The target is the IrrE N-terminal-like domain-containing protein.

Target sequence: MDDLLRLVEAQGLRVIERRGRTLGGYDHASRSIRLDPGMSARTRRSVLAHELGHATLGHTVTTTAALRRRQERQADAWAARLLITPAAYAAAEALRGTHRASLAFELGVTIELVIAFQELLQRIGDTTPLDPGMGTRQWAHRFAAA

Starting minibinder sequence: SKEAEKIIKKAKKAVKEGKLEEILKLVKKARGNEEVISKILLAVLKNLEFNDKTEKLQEEIMKILRES

Folding the sequences together gives this model.
């Protein structure tokens, strides 16, 4: 959490605790992050990182559903990249297997961020082929070996 | 401060050029200055793709940031 607050402060962002239709939101015009006050610590950390991702990437309101979905995926990827390390992911996978809810619990994030992190790992594999002699878990261990 | 601004400017240039070792060198120069290190980290996370090398850089920057 301290790391997230440092980044929020470094960008001059305002955090407002207020209930809404969603657990959080980012308003580019006011440079404000909204967080629902009733969230668990795990959910709050993940939502704050997601909204910080919108702010960092400069996302604004879009009227196109496809663009909106892309922005949401980008914000999740950004938050997952920030909150999850490959070493921590590898350790969690070794302990819990690949079940997403179990991984989310072990990593202290939402399931959405686990999914986003798995997608980040897959993209690396698509652009940087893994060693043929390694098993199916080599994705998570790639950064630990490096 | 003017020293902090110079470090941030150099770091943003190094991010644009993909010079990962230079970025880390500048982060180490800024040790103890959470604002400068945070701004460099944000530039990295905004502008560099996630891969083996940039993830390692990110982890090293986060480690130095937490020492503050």
């Amino acid at each position: 959490m301290d790391d997230l607050l440092r980044l929020v402060e470094a960008q001059g962002l305002r955090v407002i605790e207020r209930r809404g239709r969603t657990l959080g939101g980012y308003d580019h015009a006011s440079r404000s992050i909204r967080l629902d006050p009733g969230m668990s610590a795990r959910t709050r950390r993940s939502v704050l990182a997601h909204e910080l991702g919108h702010a960092t990437l400069g996302h604004t309101v879009t009227t196109t559903a496809a663009l909106r979905r892309r922005q949401e995926r980008q914000a999740d990827a950004w938050a997952a990249r920030l909150l999850i390390t490959p070493a921590a992911y590898a350790a969690a996978e070794a302990l819990r297997g690949t079940h997403r809810a179990s991984l989310a619990f072990e990593l202290g994030v939402t399931i959405e961020l686990v999914i986003a992190f798995q997608e980040l790992l897959q993209r690396i594999g698509d652009t940087t082929p893994l060693d043929p002699g390694m098993g199916t878990r080599q994705w998570a261990h790639r950064f630990a070996a490096a | 401060s003017k020293e902090a601004e110079k470090i941030i400017k150099k770091a943003k240039k190094a991010v644009k050029e993909g010079k990962l070792e230079e970025i880390l060198k500048l982060v180490k120069k800024a040790r103890g200055n959470e604002e400068v290190i945070s701004k460099i980290l944000l530039a990295v996370l905004k502008n560099l793709e996630f891969n083996d090398k940039t993830e390692k850089l990110q982890e090293e920057i986060m480690k130095i940031l937490r020492e503050s």

All structures and binding outcomes here are computed predictions, with no measurements behind them.

## Design 1

The binder takes Glu34 to Asp and Phe50 to Asn. Glu34, in helix 3, forms a salt bridge with target Arg6, while loop residue Phe50 lies against target Arg81, Phe117, Leu120 and Ile124. These changes yield a far looser predicted binder, with no reliable pose. Losing an aromatic ring from a largely hydrophobic patch is a plausible cause, though neither change is tested alone.

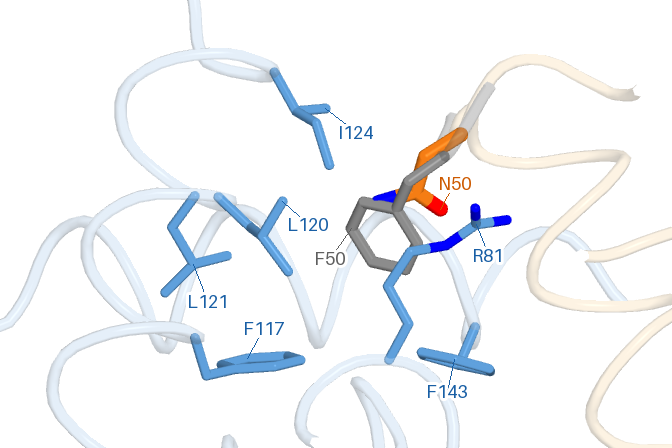
Phe50 to Asn near target Phe117, Leu120 and Ile124, with the old side chain gray, the new orange and target residues blue. Throughout, dashed lines are the polar contacts of just the one model drawn; the text follows the consensus of the predictions, so the two can differ.

## Design 2

In binder helix 3, Ser38 grazes target Arg6, Leu7 and Ala10, and Leu45 meets target Trp78 and Arg81. Adding Ser38 to Val and Leu45 to Ile should make binding far weaker. Val38 contacts target Leu7 and Gln11, and Ile45 adds target Leu82 and a backbone hydrogen bond to Arg81. However, binder Leu41 and Leu42 lose target Leu7, perhaps because valine displaces the helix.

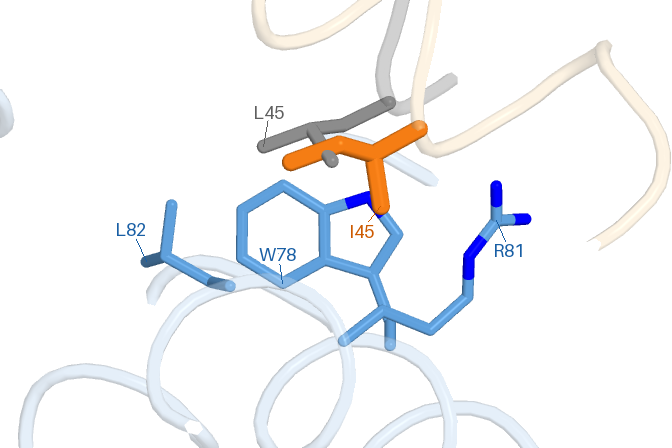
Leu45 to Ile beside target Trp78, Arg81 and Leu82.

## Design 3

Glu34 to Asp and, in helix 4, Arg66 to Leu alter the binder's salt-bridge partners for target Arg6 and Asp3, respectively. Carrying both, the binder is greatly impaired in predicted binding and cannot be placed with confidence. Shortening one charged side chain and neutralizing the other may undo both pairings.

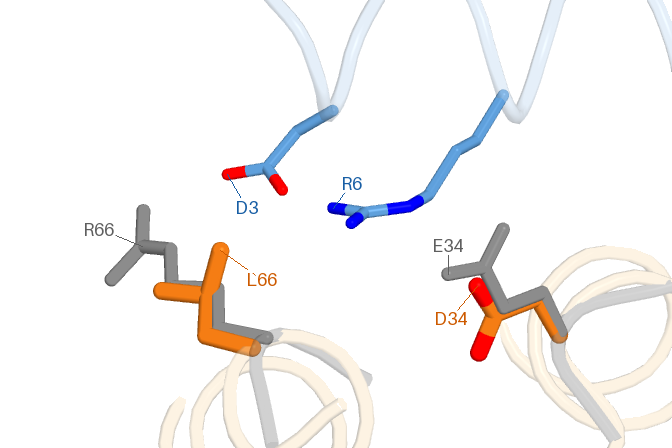
Arg66 to Leu and Glu34 to Asp, overlaid on the parent pose near target Asp3 and Arg6.

## Design 4

Binder Lys39 touches target Ala10, and binder Glu55 touches target Pro86 and Phe143. The computed result for Lys39 to Arg with Glu55 to Leu is much weaker binding. No dependable complex emerges, so contacts cannot explain the loss.

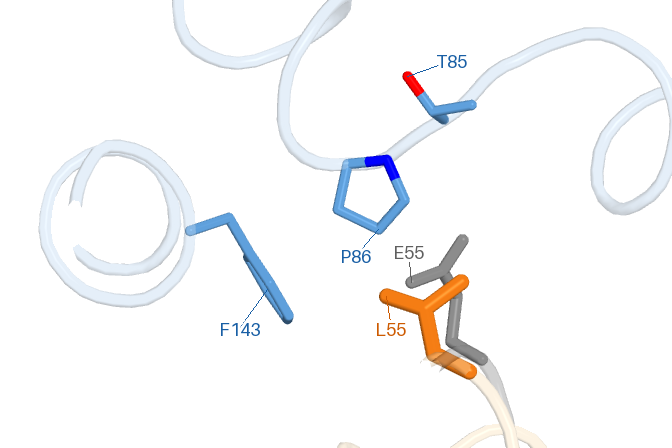
Glu55 to Leu near target Thr85, Pro86 and Phe143.

## Design 5

Asp52, in binder helix 4, rests against target Phe143. According to the structural model, Asp52 to Glu increases binding. Glu52 touches the same residue, so the contacts offer no clear explanation, though the longer side chain may bring its charge nearer target Arg142. This design becomes the parent sequence, on which further changes are made.

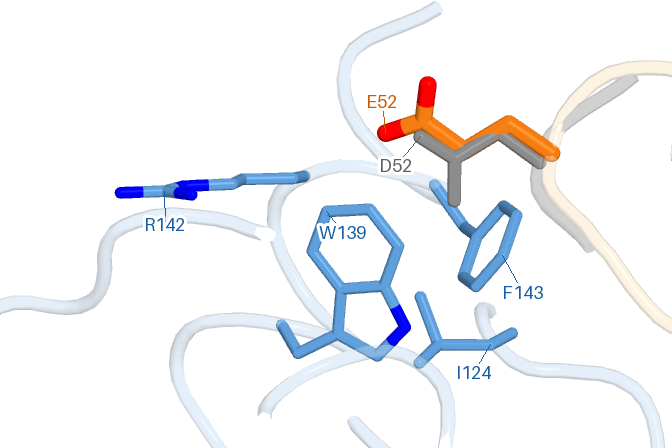
Asp52 to Glu near target Arg142 and Phe143.

## Design 6

Binder Ser38 skims target Arg6, Leu7 and Ala10, while binder Leu45 sits against target Trp78 and Arg81. Given Ser38 to Lys and Leu45 to Lys, the model expects greatly diminished binding and finds no convincing pose. Positive charges probably fit poorly beside these hydrophobic residues and arginines.

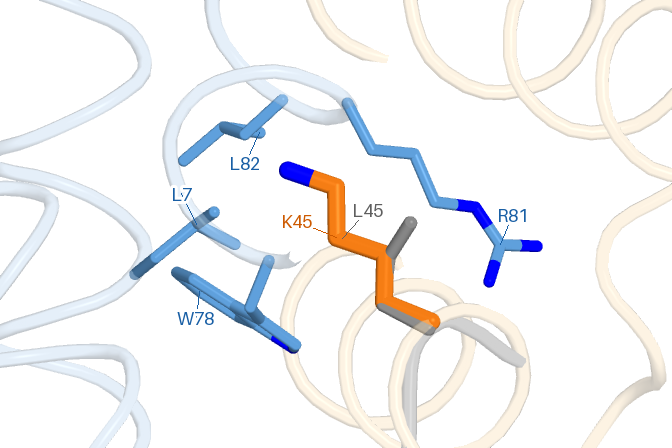
Leu45 to Lys, overlaid on the parent pose near target Trp78, Arg81 and Leu82.

## Design 7

Leu45 to Phe alters the binder's contact with target Trp78 and Arg81, and Met62 to Gln its contact with target Asp3. Applied together, they yield a much looser predicted binder whose placement is uncertain. The ring may be too bulky for position 45, but glutamine could also contribute.

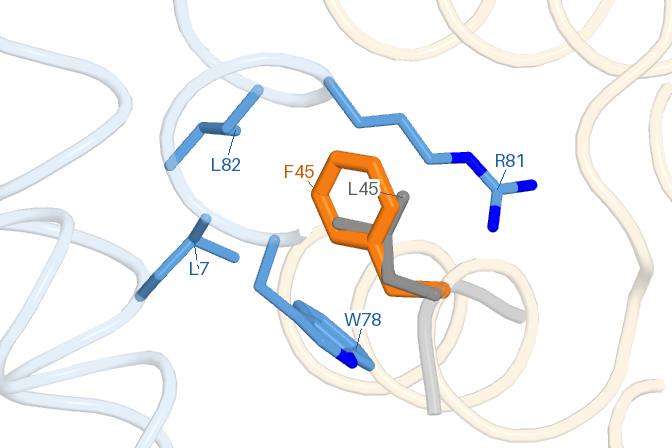
Leu45 to Phe among target Leu7, Trp78, Arg81 and Leu82.

## Design 8

Thr54, in binder helix 4, only brushes target Arg81. Adding Thr54 to Val should make binding weaker. Valine remains just as peripheral, while binder Lys46 loses contact with target Thr56, suggesting that replacing the hydroxyl acts indirectly.

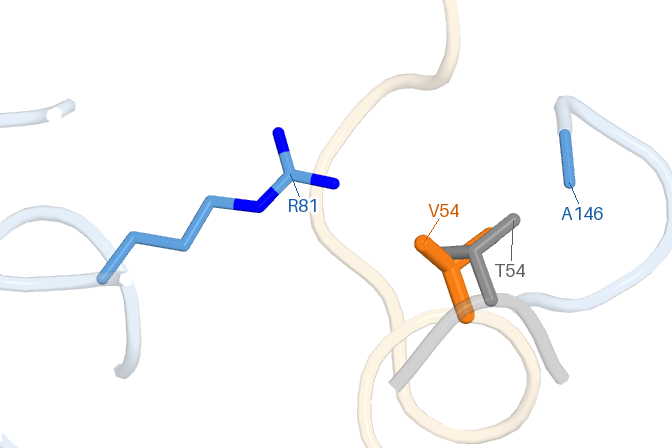
Thr54 to Val with target Arg81 and Ala146.

## Design 9

Glu34 to Asp shortens the binder's partner for target Arg6, and Leu42 to Lys replaces a side chain lying against target Leu7, Gln11 and Trp78. Carrying both, the binder is predicted to be severely impaired relative to the parent sequence. No trustworthy pose results; burying a charge at position 42 is one likely cost.

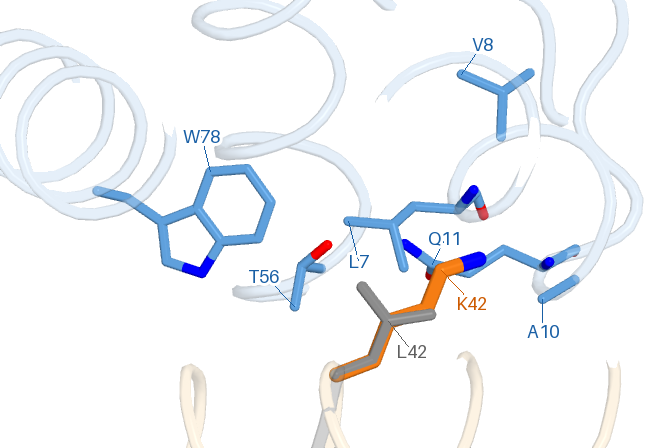
Leu42 to Lys, overlaid on the parent pose near target Leu7, Gln11 and Trp78.

## Design 10

Binder Ser38 makes only glancing contact with target Arg6, Leu7 and Ala10. The calculation for Ser38 to Thr gives far weaker binding. Threonine presses against all three, but binder Lys39, Leu42 and Arg66 lose target Ala10, Trp78 and Asp3, respectively. Even one added methyl group appears to wedge the surfaces apart, consistent with the valine and lysine designs.

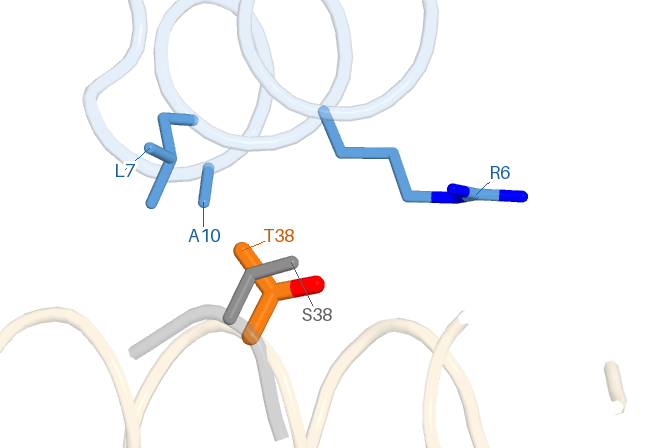
Ser38 to Thr beside target Arg6, Leu7 and Ala10.

## Design 11

Binder Phe50 nestles among target Arg81, Phe117, Leu120, Leu121 and Ile124, and binder Glu59 touches target Thr85. In the structural model, Phe50 to His with Glu59 to Met sharply decreases binding, leaving the pose unresolved. Histidine, like asparagine, may be too polar for this patch, although its effect is not isolated.

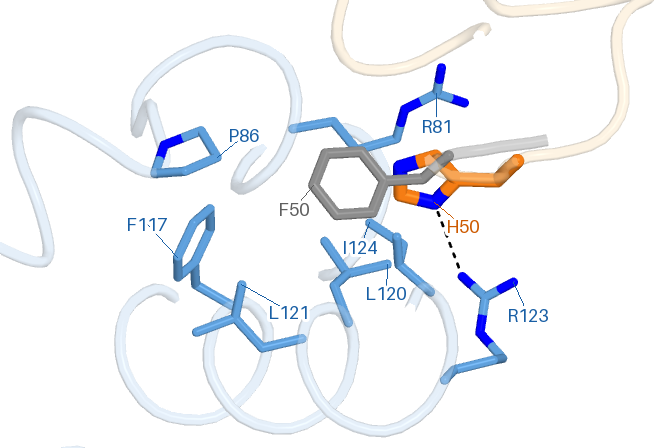
Phe50 to His near target Phe117, Leu120, Leu121 and Ile124.

## Design 12

Binder Lys46 leans on target Thr56, while binder Lys56 scarcely reaches target Ala146. Given Lys46 to Arg and Lys56 to Glu, the model expects diminished binding. Arg46 hydrogen-bonds to the backbone of target Thr56 and Leu57, and Glu56 makes no lasting contact. The new bonds may not repay the cost of stripping water from arginine.

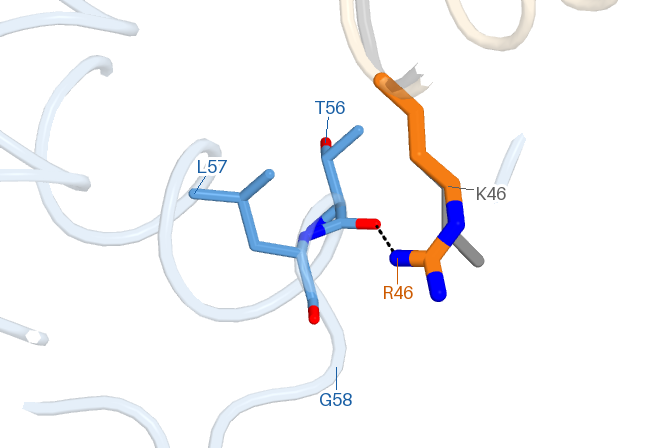
Lys46 to Arg beside target Thr56, Leu57 and Gly58.

## Design 13

Binder Lys46 and Glu52 contact target Thr56 and Phe143, respectively. Lys46 to Gln and Glu52 to Tyr, applied together, yield a far looser predicted binder. Gln46 hydrogen-bonds to the backbone of target Thr56, and Tyr52 spreads over target Ile124, Trp139 and Phe143. These added contacts do not explain the decline; losing the negative charge at position 52 might.

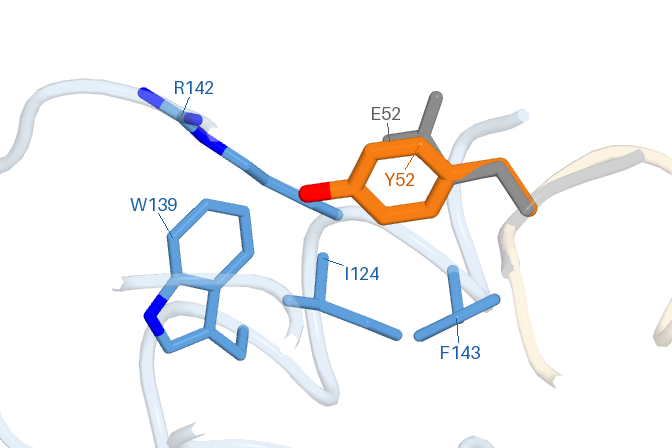
Glu52 to Tyr among target Ile124, Trp139, Arg142 and Phe143.

## Design 14

Binder loop residue Asn51 lightly touches target Ile124 and Phe143. Adding Asn51 to Trp should make binding much weaker. With no credible pose, the cause is uncertain: the large ring may crowd the interface or distort the loop carrying binder Phe50.

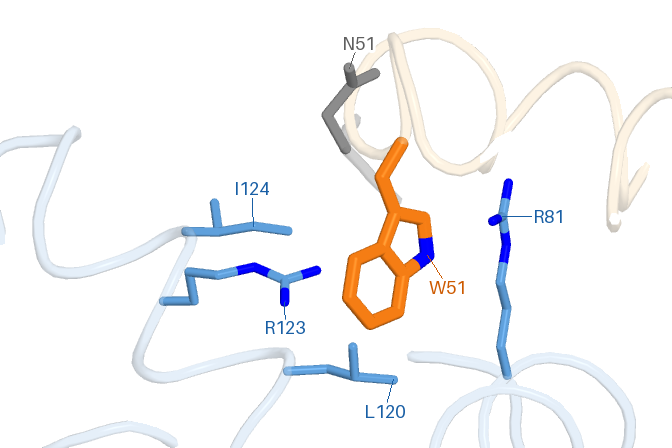
Asn51 to Trp, overlaid on the parent pose near target Leu120, Arg123 and Ile124.

## Design 15

Binder Leu45 contacts target Trp78 and Arg81, and binder Glu55 contacts target Pro86. Carrying Leu45 to Ile and Glu55 to Gln, the binder is improved in predicted binding, and both changes enter the parent sequence.

Ile45 adds target Leu82 and a backbone hydrogen bond to Arg81, while Gln55 adds target Phe143. Binder Lys46 gains target Leu57 and a hydrogen bond to the Thr56 backbone, although binder Met62, Leu65 and Arg66 lose packing around target Asp3 and Arg6. Either change could drive the gain, but the result suggests that Val38 is the main liability in design 2.

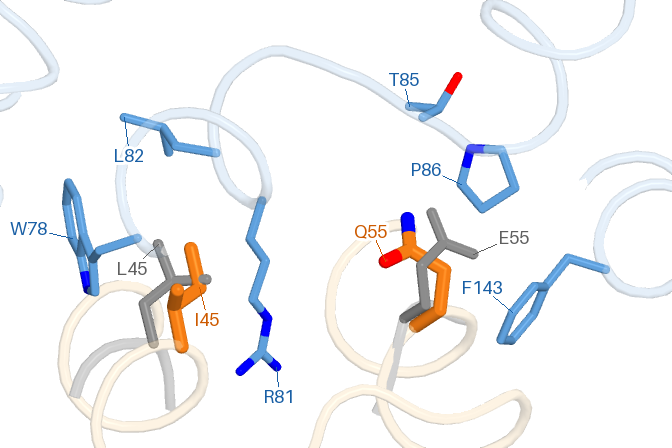
Leu45 to Ile and Glu55 to Gln with target Trp78, Arg81, Leu82, Pro86 and Phe143.

## Design 16

Binder Ser38 now grazes target Leu7, Ala10 and Gln11, while binder Lys46 hydrogen-bonds to target Thr56 and touches Leu57. The computed result for Ser38 to Trp with Lys46 to Ile is far weaker binding, without a settled pose. Tryptophan probably overfills position 38, and isoleucine's side chain cannot form hydrogen bonds.

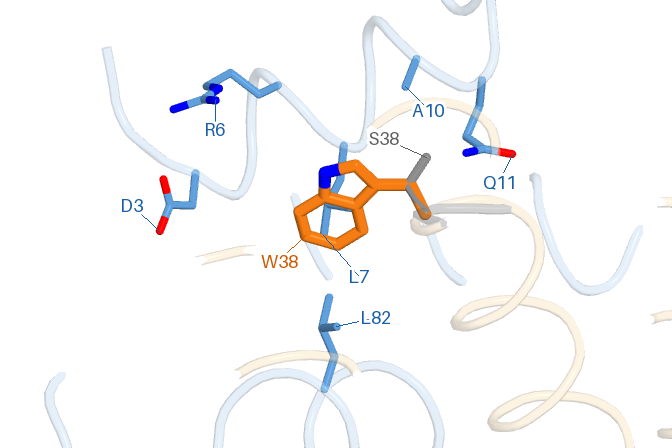
Ser38 to Trp, overlaid on the parent pose near target Leu7, Ala10 and Gln11.

## Design 17

Binder Leu42 meets target Gln11, Leu52 and Trp78, whereas Leu65, in binder helix 4, hardly reaches target Leu7. According to the structural model, Leu42 to Phe with Leu65 to Phe increases binding, and both join the parent sequence.

Phe42 keeps the old contacts and adds target Leu7 and Thr56. Phe65 lies against target Arg6 and Leu7, with a backbone hydrogen bond to Arg6. Binder Met62 and Arg66 regain packing with target Asp3, though binder Lys46 loses its hydrogen bond. The larger rings seem to fill space that leucine leaves open; their separate contributions are unknown.

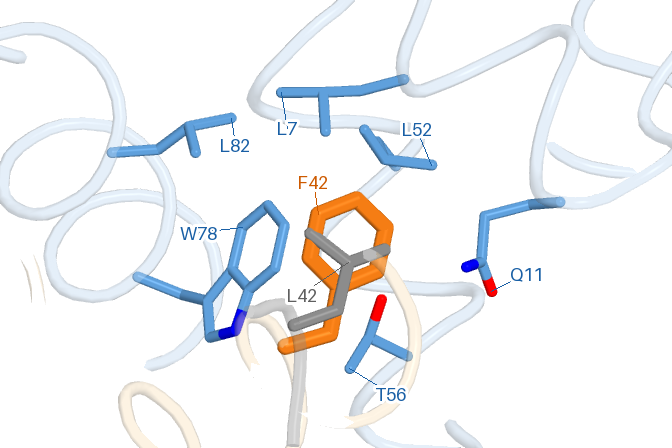
Leu42 to Phe among target Leu7, Gln11, Leu52, Thr56 and Trp78.

## Design 18

Binder Lys39 brushes target Gln11, and binder Phe65 engages target Arg6 and Leu7. Given Lys39 to Arg and Phe65 to Met, the model expects diminished binding. Arg39 stays marginal, while Met65 keeps only target Leu7. Binder Leu41, Phe42 and Phe50 also shed contacts, though Glu34 and Glu35 gain some. Loss of the ring is the likelier cause.

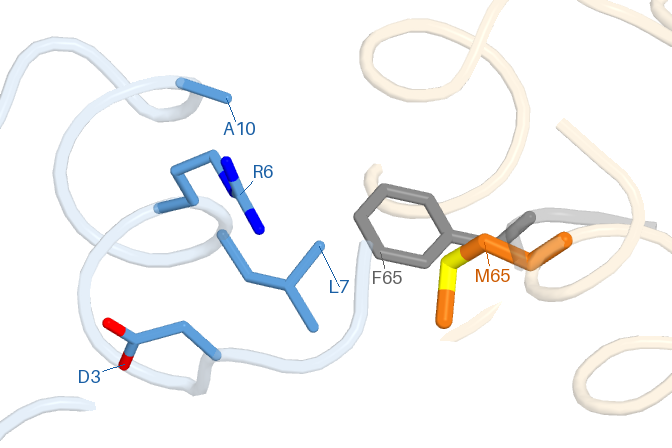
Phe65 to Met near target Arg6 and Leu7.

## Design 19

Binder Leu41 touches target Leu7, and binder Glu52 now rests against target Arg142 and Phe143, forming a salt bridge with the arginine. Leu41 to Tyr and Glu52 to Ile, applied together, yield a looser predicted binder. Tyr41 adds target Leu82, but Ile52 holds no stable contact. The lost salt bridge probably outweighs the extra packing.

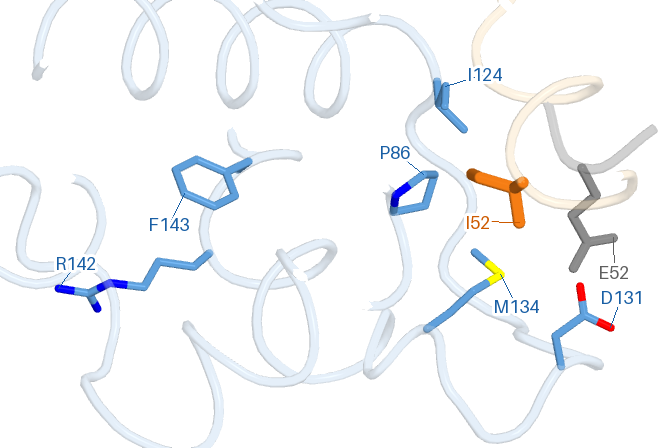
Glu52 to Ile near target Arg142 and Phe143.

## What the target wants

Design 17 is the best overall, with a confidently modelled interface and far better predicted binding than the start. It carries Leu42 to Phe, Leu45 to Ile, Asp52 to Glu, Glu55 to Gln and Leu65 to Phe.

Final sequence: SKEAEKIIKKAKKAVKEGKLEEILKLVKKARGNEEVISKILFAVIKNLEFNEKTQKLQEEIMKIFRES

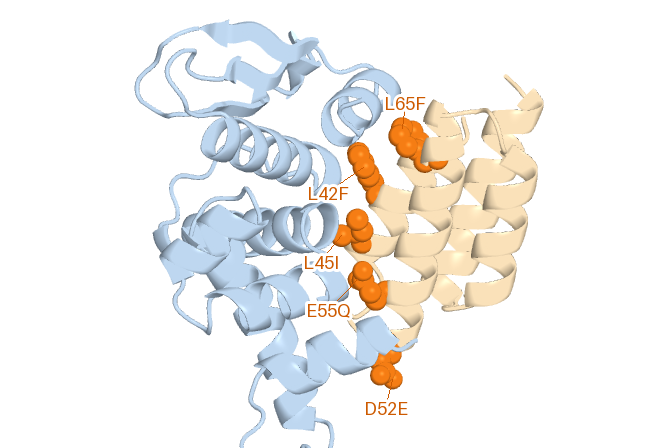
The final complex, with the target pale blue, the binder pale orange and side chains that differ from the start as orange spheres.

The predictions favor a hydrophobic center, with binder Leu41, Phe42, Ile45 and Phe65 covering the surface around target Leu7, Trp78 and Leu82. Binder Phe50 occupies a second patch, formed by target Phe117, Leu120, Leu121 and Ile124.

Around these, they favor complementary charges: binder Glu34, Glu52 and Arg66 opposite target Arg6, Arg142 and Asp3. Binder Leu48 and Gln58 add backbone-mediated hydrogen bonds with target Arg81, binder Lys46 lies on target Thr56 and Leu57, and neutral binder Gln55 meets target Pro86 and Phe143.

Single changes argue for keeping the binder's small Ser38, and against tryptophan at 51 or valine at 54. Paired changes suggest, less firmly, avoiding lysine at 42 or 45, phenylalanine at 45, polar residues at 50, a shorter acid at 34 and loss of the acid at 52. Added contacts alone do not ensure better predicted binding, especially when they come at the expense of neighboring ones.